The target is a DUF4369 domain-containing protein from Halpernia.

Target sequence: MKFLFISLFLVLCSCKTNGDEQARAYIEGKITTSLSTNLVELQLKSENVLISKTTLDPSKNFVLSGPLLGKTFFLVSNQKIKKFTASAILKISKDSLILEFPAGKTYINDLELTLNK

Starting minibinder: SRYVVMIYALVRDSNNTYHGEVLDEEDGVDKEDYLKDLPKAVLALAEKSVEKYRSEGINPIEITITIRFKDEDADGEDGYLEPIEFRYLIPNQ

Co-folded model of the target and the binder:
């Protein structure tokens, strides 16, 4: 068994692409709600897979982040979304529980949400 | 069939800030009856939404009204119909 061929094989296996970095999402925002914050759960989903989740902090600020499995991703709320304000085009969908983020909008730090009680 | 209808607005303002809002949600809707006056009803909703945003100090330049129907008798995702969208460019005051 040649050490050189084994080492080259291991290097080739280890040289899996550095050009296809995993895309990441980062969502930072603020919630307006009359509900107790411990009743509010927000999830980041990609390709119908839970990537990250959080319960709303008493300050009503939240952060969700993690690797993307596809081009689009979703913020999922356990409480109905009444309205949003953002510097990006977002869509409210599916029984008003989901906010859809388009491809290429992976960093958002100015999201404001109003949850409907 | 009876439907749940959701109506939402997406407003783009003069600063390119986007405002999304659920304007209405009704259940027990007959789709054919609902569609009869839809363009007129949607225009009224758009005008009302623009007036509301202006009263809040926001200058809307575009509004899209989206109507989505979900069949009350269907489970999950299969009950959603293709959305209907109405898009208006809003002249300056």
């Amino acid at each position: 068994m040649k050490f050189l061929f084994i080492s080259l094989f291991l290097v080739l296996c280890s040289c899996k692409t550095n050009g296809d970095e995993q895309a990441r999402a980062y969502i930072e925002g603020k919630i307006t709600t009359s509900l107790s914050t411990n009743l509010v759960e927000l999830q980041l989903k990609s390709e119908n897979v839970l990537i990250s989740k959080t319960t709303l902090d008493p300050s009503k600020n939240f952060v969700l982040s993690g690797p993307l499995l596809g081009k689009t991703f979703f913020l999922v709320s356990n409480q109905k979304i009444k309205k949003f304000t953002a510097s990006a085009i977002l869509k409210i969908s599916k029984d008003s529980l989901i906010l859809e983020f388009p491809a290429g909008k992976t960093y958002i730090n100015d999201l404001e949400l109003t949850l409907n009680k | 069939s009876r439907y749940v209808v959701m109506i939402y607005a997406l407003v783009r303002d003069s600063n390119n800030t986007y405002h999304g809002e659920v304007l209405d949600e009704e259940d027990g809707v007959d789709k054919e009856d609902y569609l009869k006056d839809l363009p007129k009803a949607v225009l009224a909703l758009a005008e009302k939404s623009v007036e509301k945003y202006r009263s809040e100090g926001i200058n809307p330049i575009e509004i899209t009204i989206t109507i989505r129907f979900k069949d009350e008798d269907a489970d999950g995702e299969d009950g959603y119909l293709e959305p209907i969208e109405f898009r208006y460019l809003i002249p300056n005051q």

All structures and binding effects described here come from computation, not from experiment.

The first step, Y18I+E77F, leaves the binder less likely to bind, by the model. On the binder's second strand, I18 keeps the backbone hydrogen bond to target A86 and still lies against A88 and I89, but no longer against S87. In a binder loop, F77 trades a salt bridge with target K94 for contact with I98, and binder H19 also loses its hydrogen bond to target T85. Either mutation could be responsible.

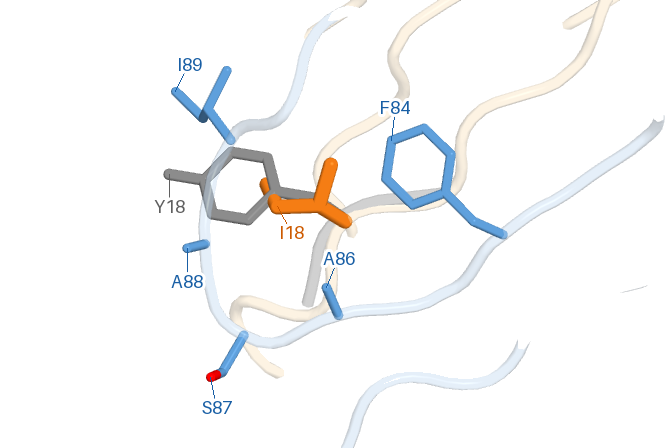
Y18I beside target F84 and A86 to I89, with the old side chain gray, the new one orange and target residues blue. Here and below, any dashes link polar atoms that lie close in one sampled model; the text goes by what most predictions agree on, which may be fewer bonds.

E77R on its own also lowers the predicted chance of binding. The glutamate lies against target K94 and pairs with its charge, whereas the arginine pairs with target D95; binder V22 also comes off target I92. The new salt bridge seems a poor substitute, and both replacements of E77 give up the one with K94.

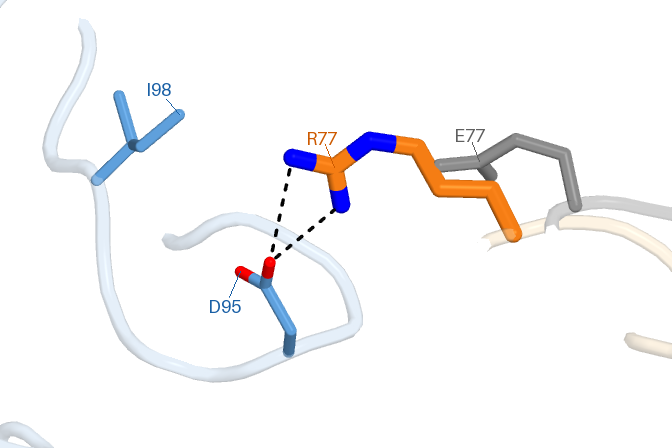
E77R near target D95 and I98, with the old binder laid onto the new pose.

With G20L+K70V, the model finds binding far less likely. Binder G20 meets target F84 backbone to backbone. Leucine keeps that hydrogen bond and adds contact with F84 and I92, while binder V22 shifts from target I92 to K82. Binder position 70 has no lasting target contact either way, so I suspect crowding by the leucine, though this pair cannot show it.

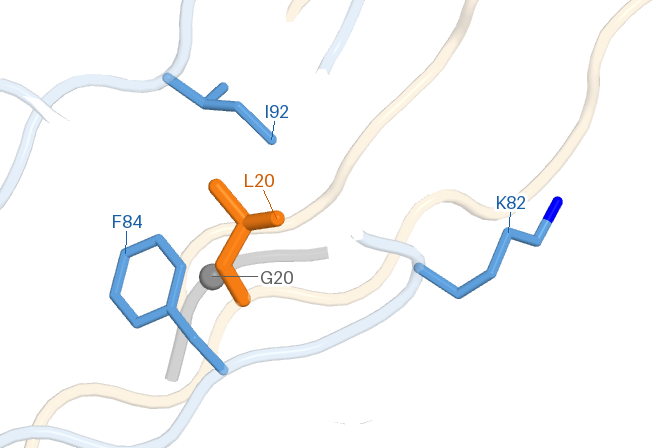
G20L among target K82, F84 and I92.

G20V alone makes binding far less likely, and the model can no longer place the binder with confidence. This isolates position 20. Where the two backbones pair, there appears to be little room for a side chain, even a hydrophobic one.

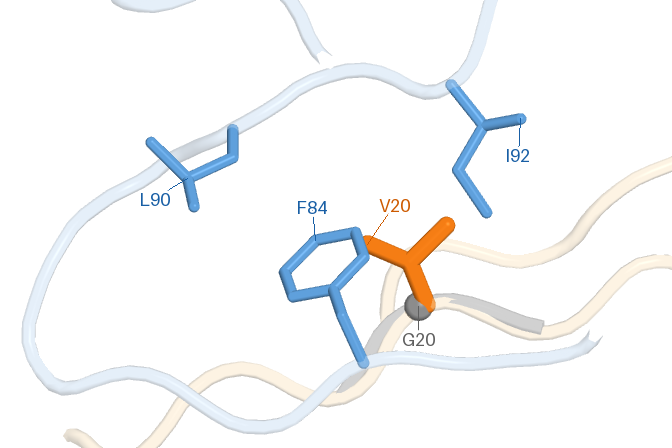
G20V laid onto the earlier pose, with target F84, L90 and I92.

Next comes Y18Q, which is less likely to bind in the model. The glutamine retains the backbone bond to target A86, touches F84 and I89, and hydrogen bonds to the L90 backbone, but gives up S87 and A88. Contacts shift elsewhere too, with binder R68 reaching target S93 and K94, and binder E21 leaving target K83. A broad ring probably covers this target loop better than a slim polar side chain.

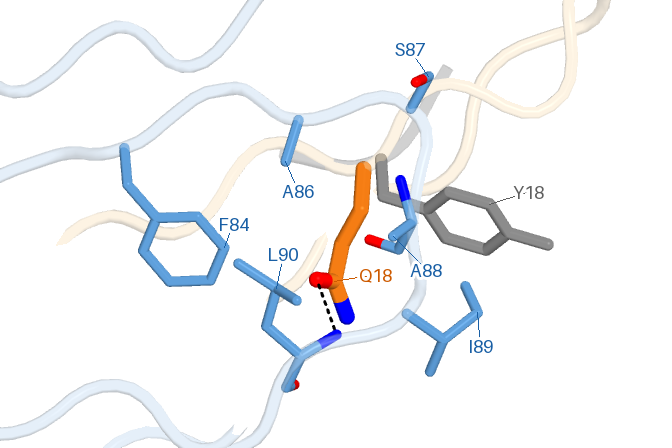
Y18Q with target F84 and A86 to L90.

L10F+T17I+V22D leaves the predicted likelihood of binding about the same, and the starting design remains the baseline. Binder F10 touches target F84 as the leucine does, and binder I17 gains contact with target S87. Binder D22 keeps the backbone bonds to target K82 and exchanges contact with I92 for contact with K82 and a salt bridge to K80. These effects may each be small, or they may cancel.

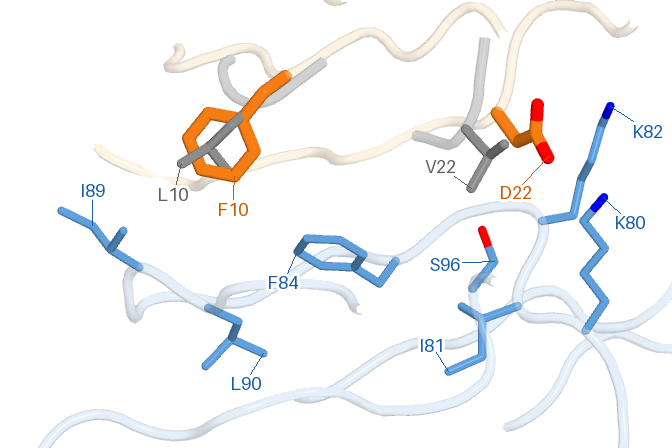
V22D and L10F, with target residues including K80, K82, F84 and I89.

Y18P is far less likely to bind, by the model, and yields no reliable complex. Proline lacks an amide hydrogen and fits poorly in a strand, so it plausibly disrupts the backbone pairing with target A86, besides removing the aromatic ring.

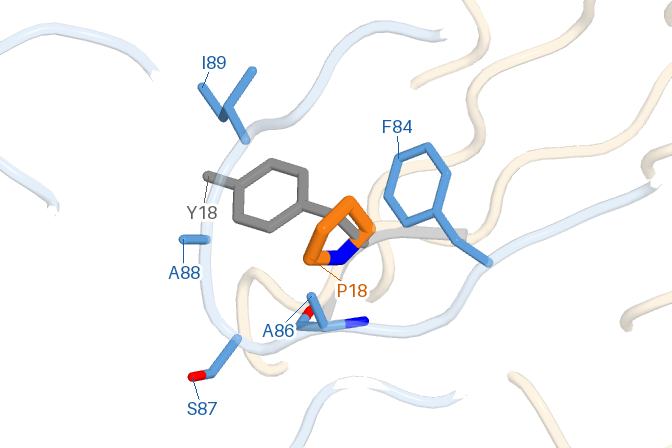
Y18P laid onto the earlier pose, beside target F84 and A86 to I89.

Y8L makes the design more likely to bind, by the model, and becomes the baseline. On the binder's first strand, the tyrosine only grazes target K91 and I92, and the leucine only grazes I92. The visible gain is elsewhere, in a hydrogen bond from binder R68 to the target I92 backbone. The smaller side chain may let the neighbouring surfaces settle together.

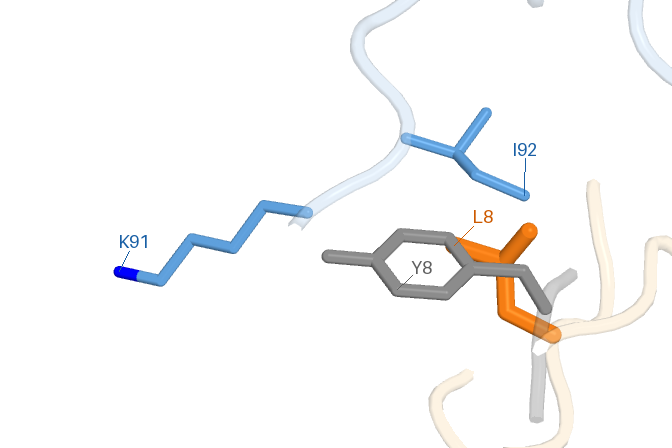
Y8L near target K91 and I92.

On this baseline, G20K+E21K sharply reduces the modelled chance of binding. No trustworthy arrangement emerges to replace the one in which binder G20 pairs with target F84 and binder E21 lies against target K83. Losing the glycine could be enough, as with G20V, and added positive charge near target K82 and K83 may compound it.

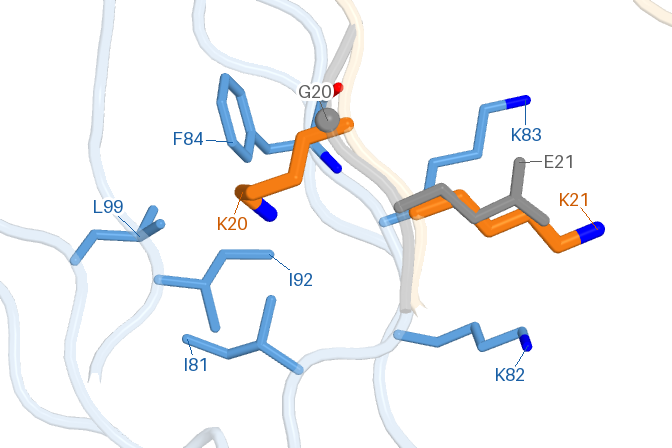
G20K+E21K laid onto the earlier pose, with target residues including K82, K83, F84 and I92.

The model rates V22E far less likely to bind. The glutamate keeps the backbone pairing with target K82 and forms salt bridges to K80 and K82, but loses the valine's other hydrogen bond to K82 and its contact with I92. Aspartate retains that bond, which might explain why it is tolerated, although it comes with other mutations on an earlier baseline. The contacts do not fully explain so large a drop.

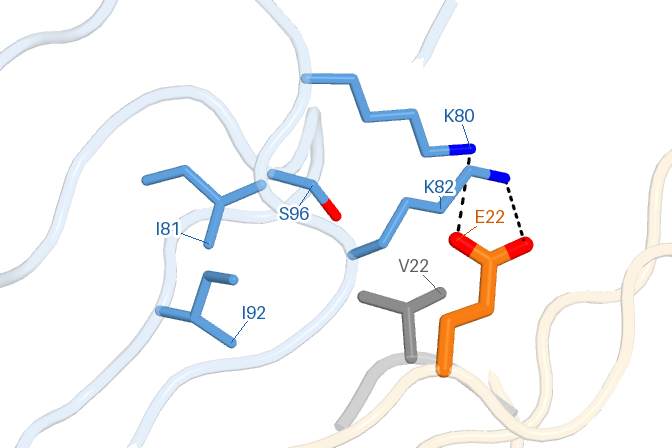
V22E with target K80, I81, K82, I92 and S96.

After E56R+R68K, binding is predicted to be less likely. On the binder's second helix, E56 forms a salt bridge with target K83, and arginine puts a like charge there instead. Binder K68 preserves the bond to the target I92 backbone and touches K94, while binder E77 loses its salt bridge to that lysine. The charge reversal is a natural suspect, but neither mutation is tested alone.

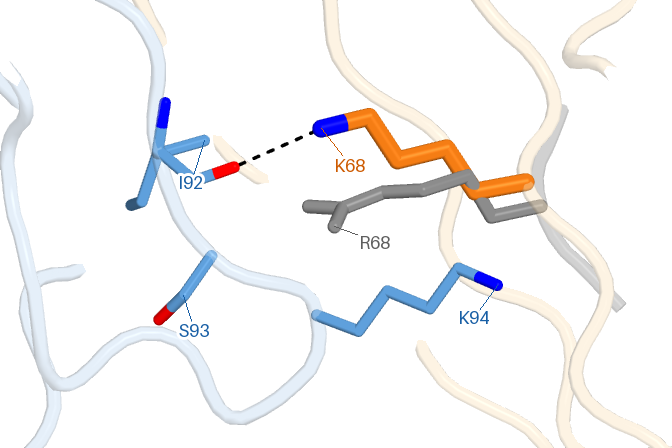
R68K beside target I92, S93 and K94.

V11I+K48R+E51S raises the modelled likelihood of binding, and all three mutations join the baseline. Position 11 is on the binder's first strand and the others are on its second helix. None holds a contact with the target before or after, and binder R68 actually loses its bond to target I92, so the contacts do not explain the gain.

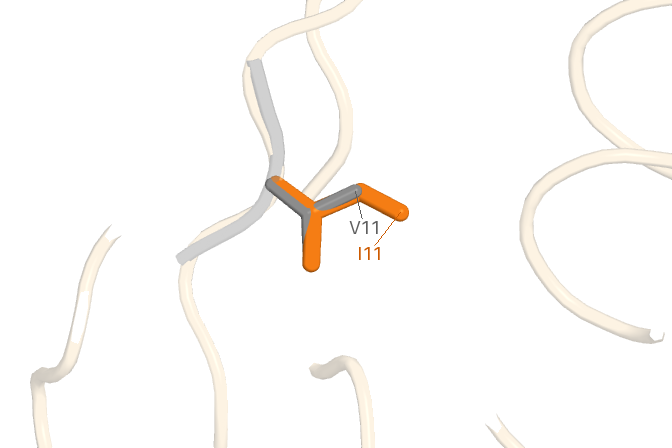
V11I, with no target residue close enough to draw.

Adding L38D+S49T gives a design more likely to bind, by the model, and both are carried forward. Neither the binder's loop position 38 nor its helix position 49 engages the target, yet the interface shifts. Binder M6 gains contact with target K94, binder L8 with target F84, and binder D24 forms a salt bridge with target K82. Meanwhile binder V22, E25 and E77 lose, respectively, packing with target I92, a salt bridge with K80 and packing with K94. Any benefit is presumably indirect.

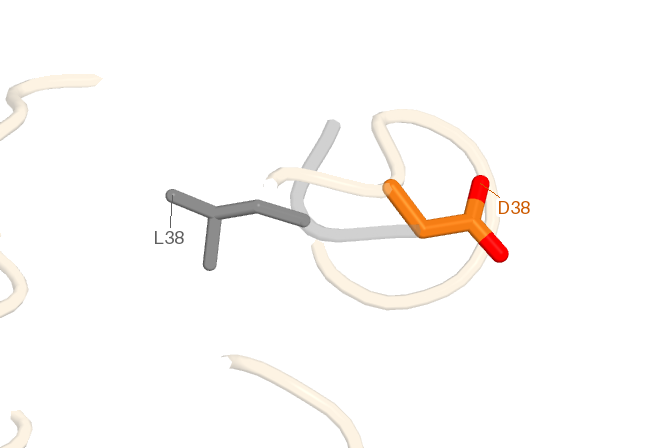
L38D, with no target residue near enough to show.

E21P makes predicted binding far less likely and leaves the binder's placement uncertain. In the baseline, E21 lies along target K82 and K83 and forms a salt bridge with K82. Proline removes that charge and probably distorts the strand between binder G20 and V22, both of which bond to the target backbone.

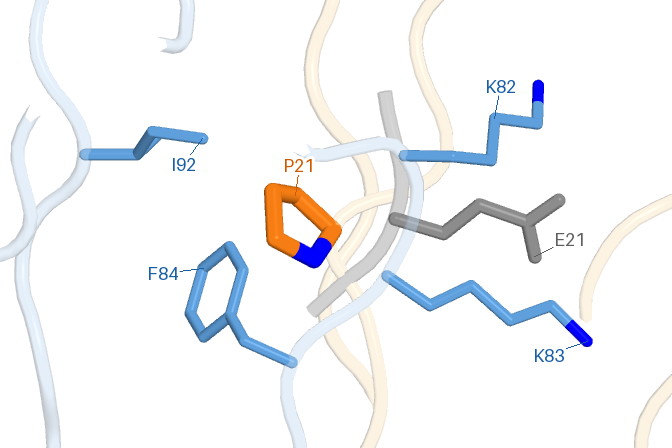
E21P laid onto the earlier pose, with target K82, K83, F84 and I92.

With D27Y, the computed chance of binding falls steeply. The aspartate, in a binder loop, forms a salt bridge with target K82, whereas the tyrosine finds no stable partner. Binder E77 also loses its salt bridge to target K94, and binder Y80 its packing there. This suggests that the acid helps hold the wider interface in position.

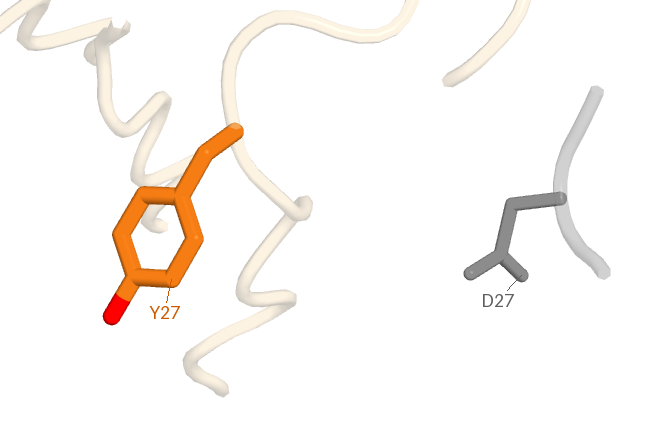
D27Y, with the old binder laid onto the new pose and no target residue close enough to draw.

V5S+Y18F+K31P is about as likely to bind as the baseline, by the model, and is not kept. Binder F18 reproduces the tyrosine's backbone bond to target A86 and its contacts with S87, A88 and I89. Binder S5 and P31 make no persistent target contact, while binder R68 gains a bond to the target S93 backbone. Set beside the other substitutions at 18, this suggests that the ring matters more than the hydroxyl.

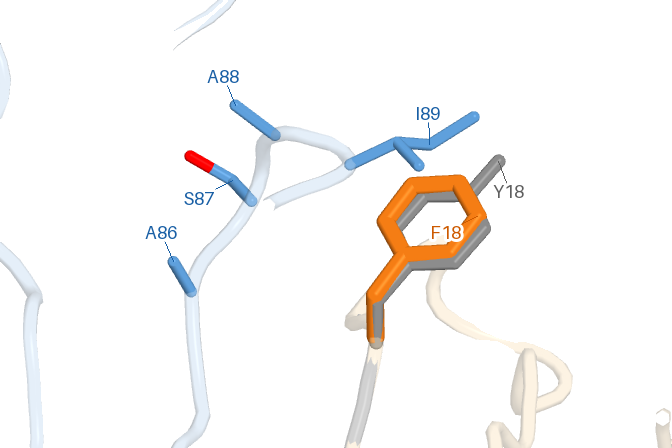
Y18F against target A86, S87, A88 and I89.

The best design overall carries Y8L+V11I+L38D+K48R+S49T+E51S. By the model it is far more likely to bind than the start, and its interface is confidently predicted.

Final sequence: SRYVVMILALIRDSNNTYHGEVLDEEDGVDKEDYLKDDPKAVLALAERTVSKYRSEGINPIEITITIRFKDEDADGEDGYLEPIEFRYLIPNQ

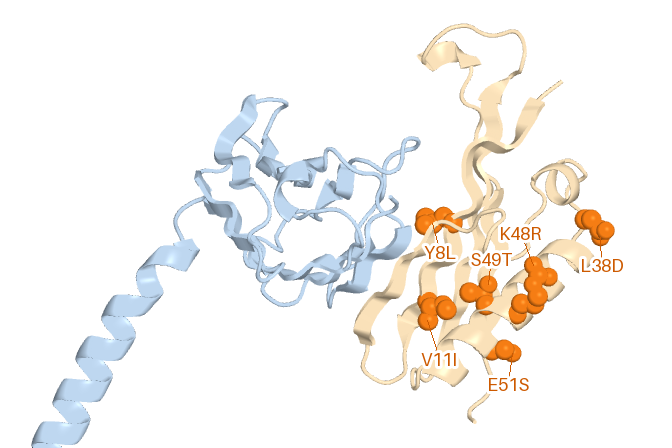
The final complex, with the target pale blue, the binder pale orange and side chains that differ from the start as orange spheres.

The predictions favor a binder strand that pairs through positions 18, 20 and 22 with the backbone of target A86, F84 and K82. Along it they prefer an aromatic ring at 18 and glycine at 20, with H19 bonding to target T85. Valine suits 22, and aspartate may be tolerated. Around the strand, acids suit the target's lysines: binder E21, D24 and D27 pair with target K82, binder E77 with target K94, and binder E56 is probably best left acidic near target K83. Leucine is preferred to tyrosine at binder position 8, where it ends up against target F84 and I92. The predictions disfavor proline in the pairing strand, bulk at 20, glutamate at 22 and loss of the acids at 27 or 77, even when the replacement makes new contacts.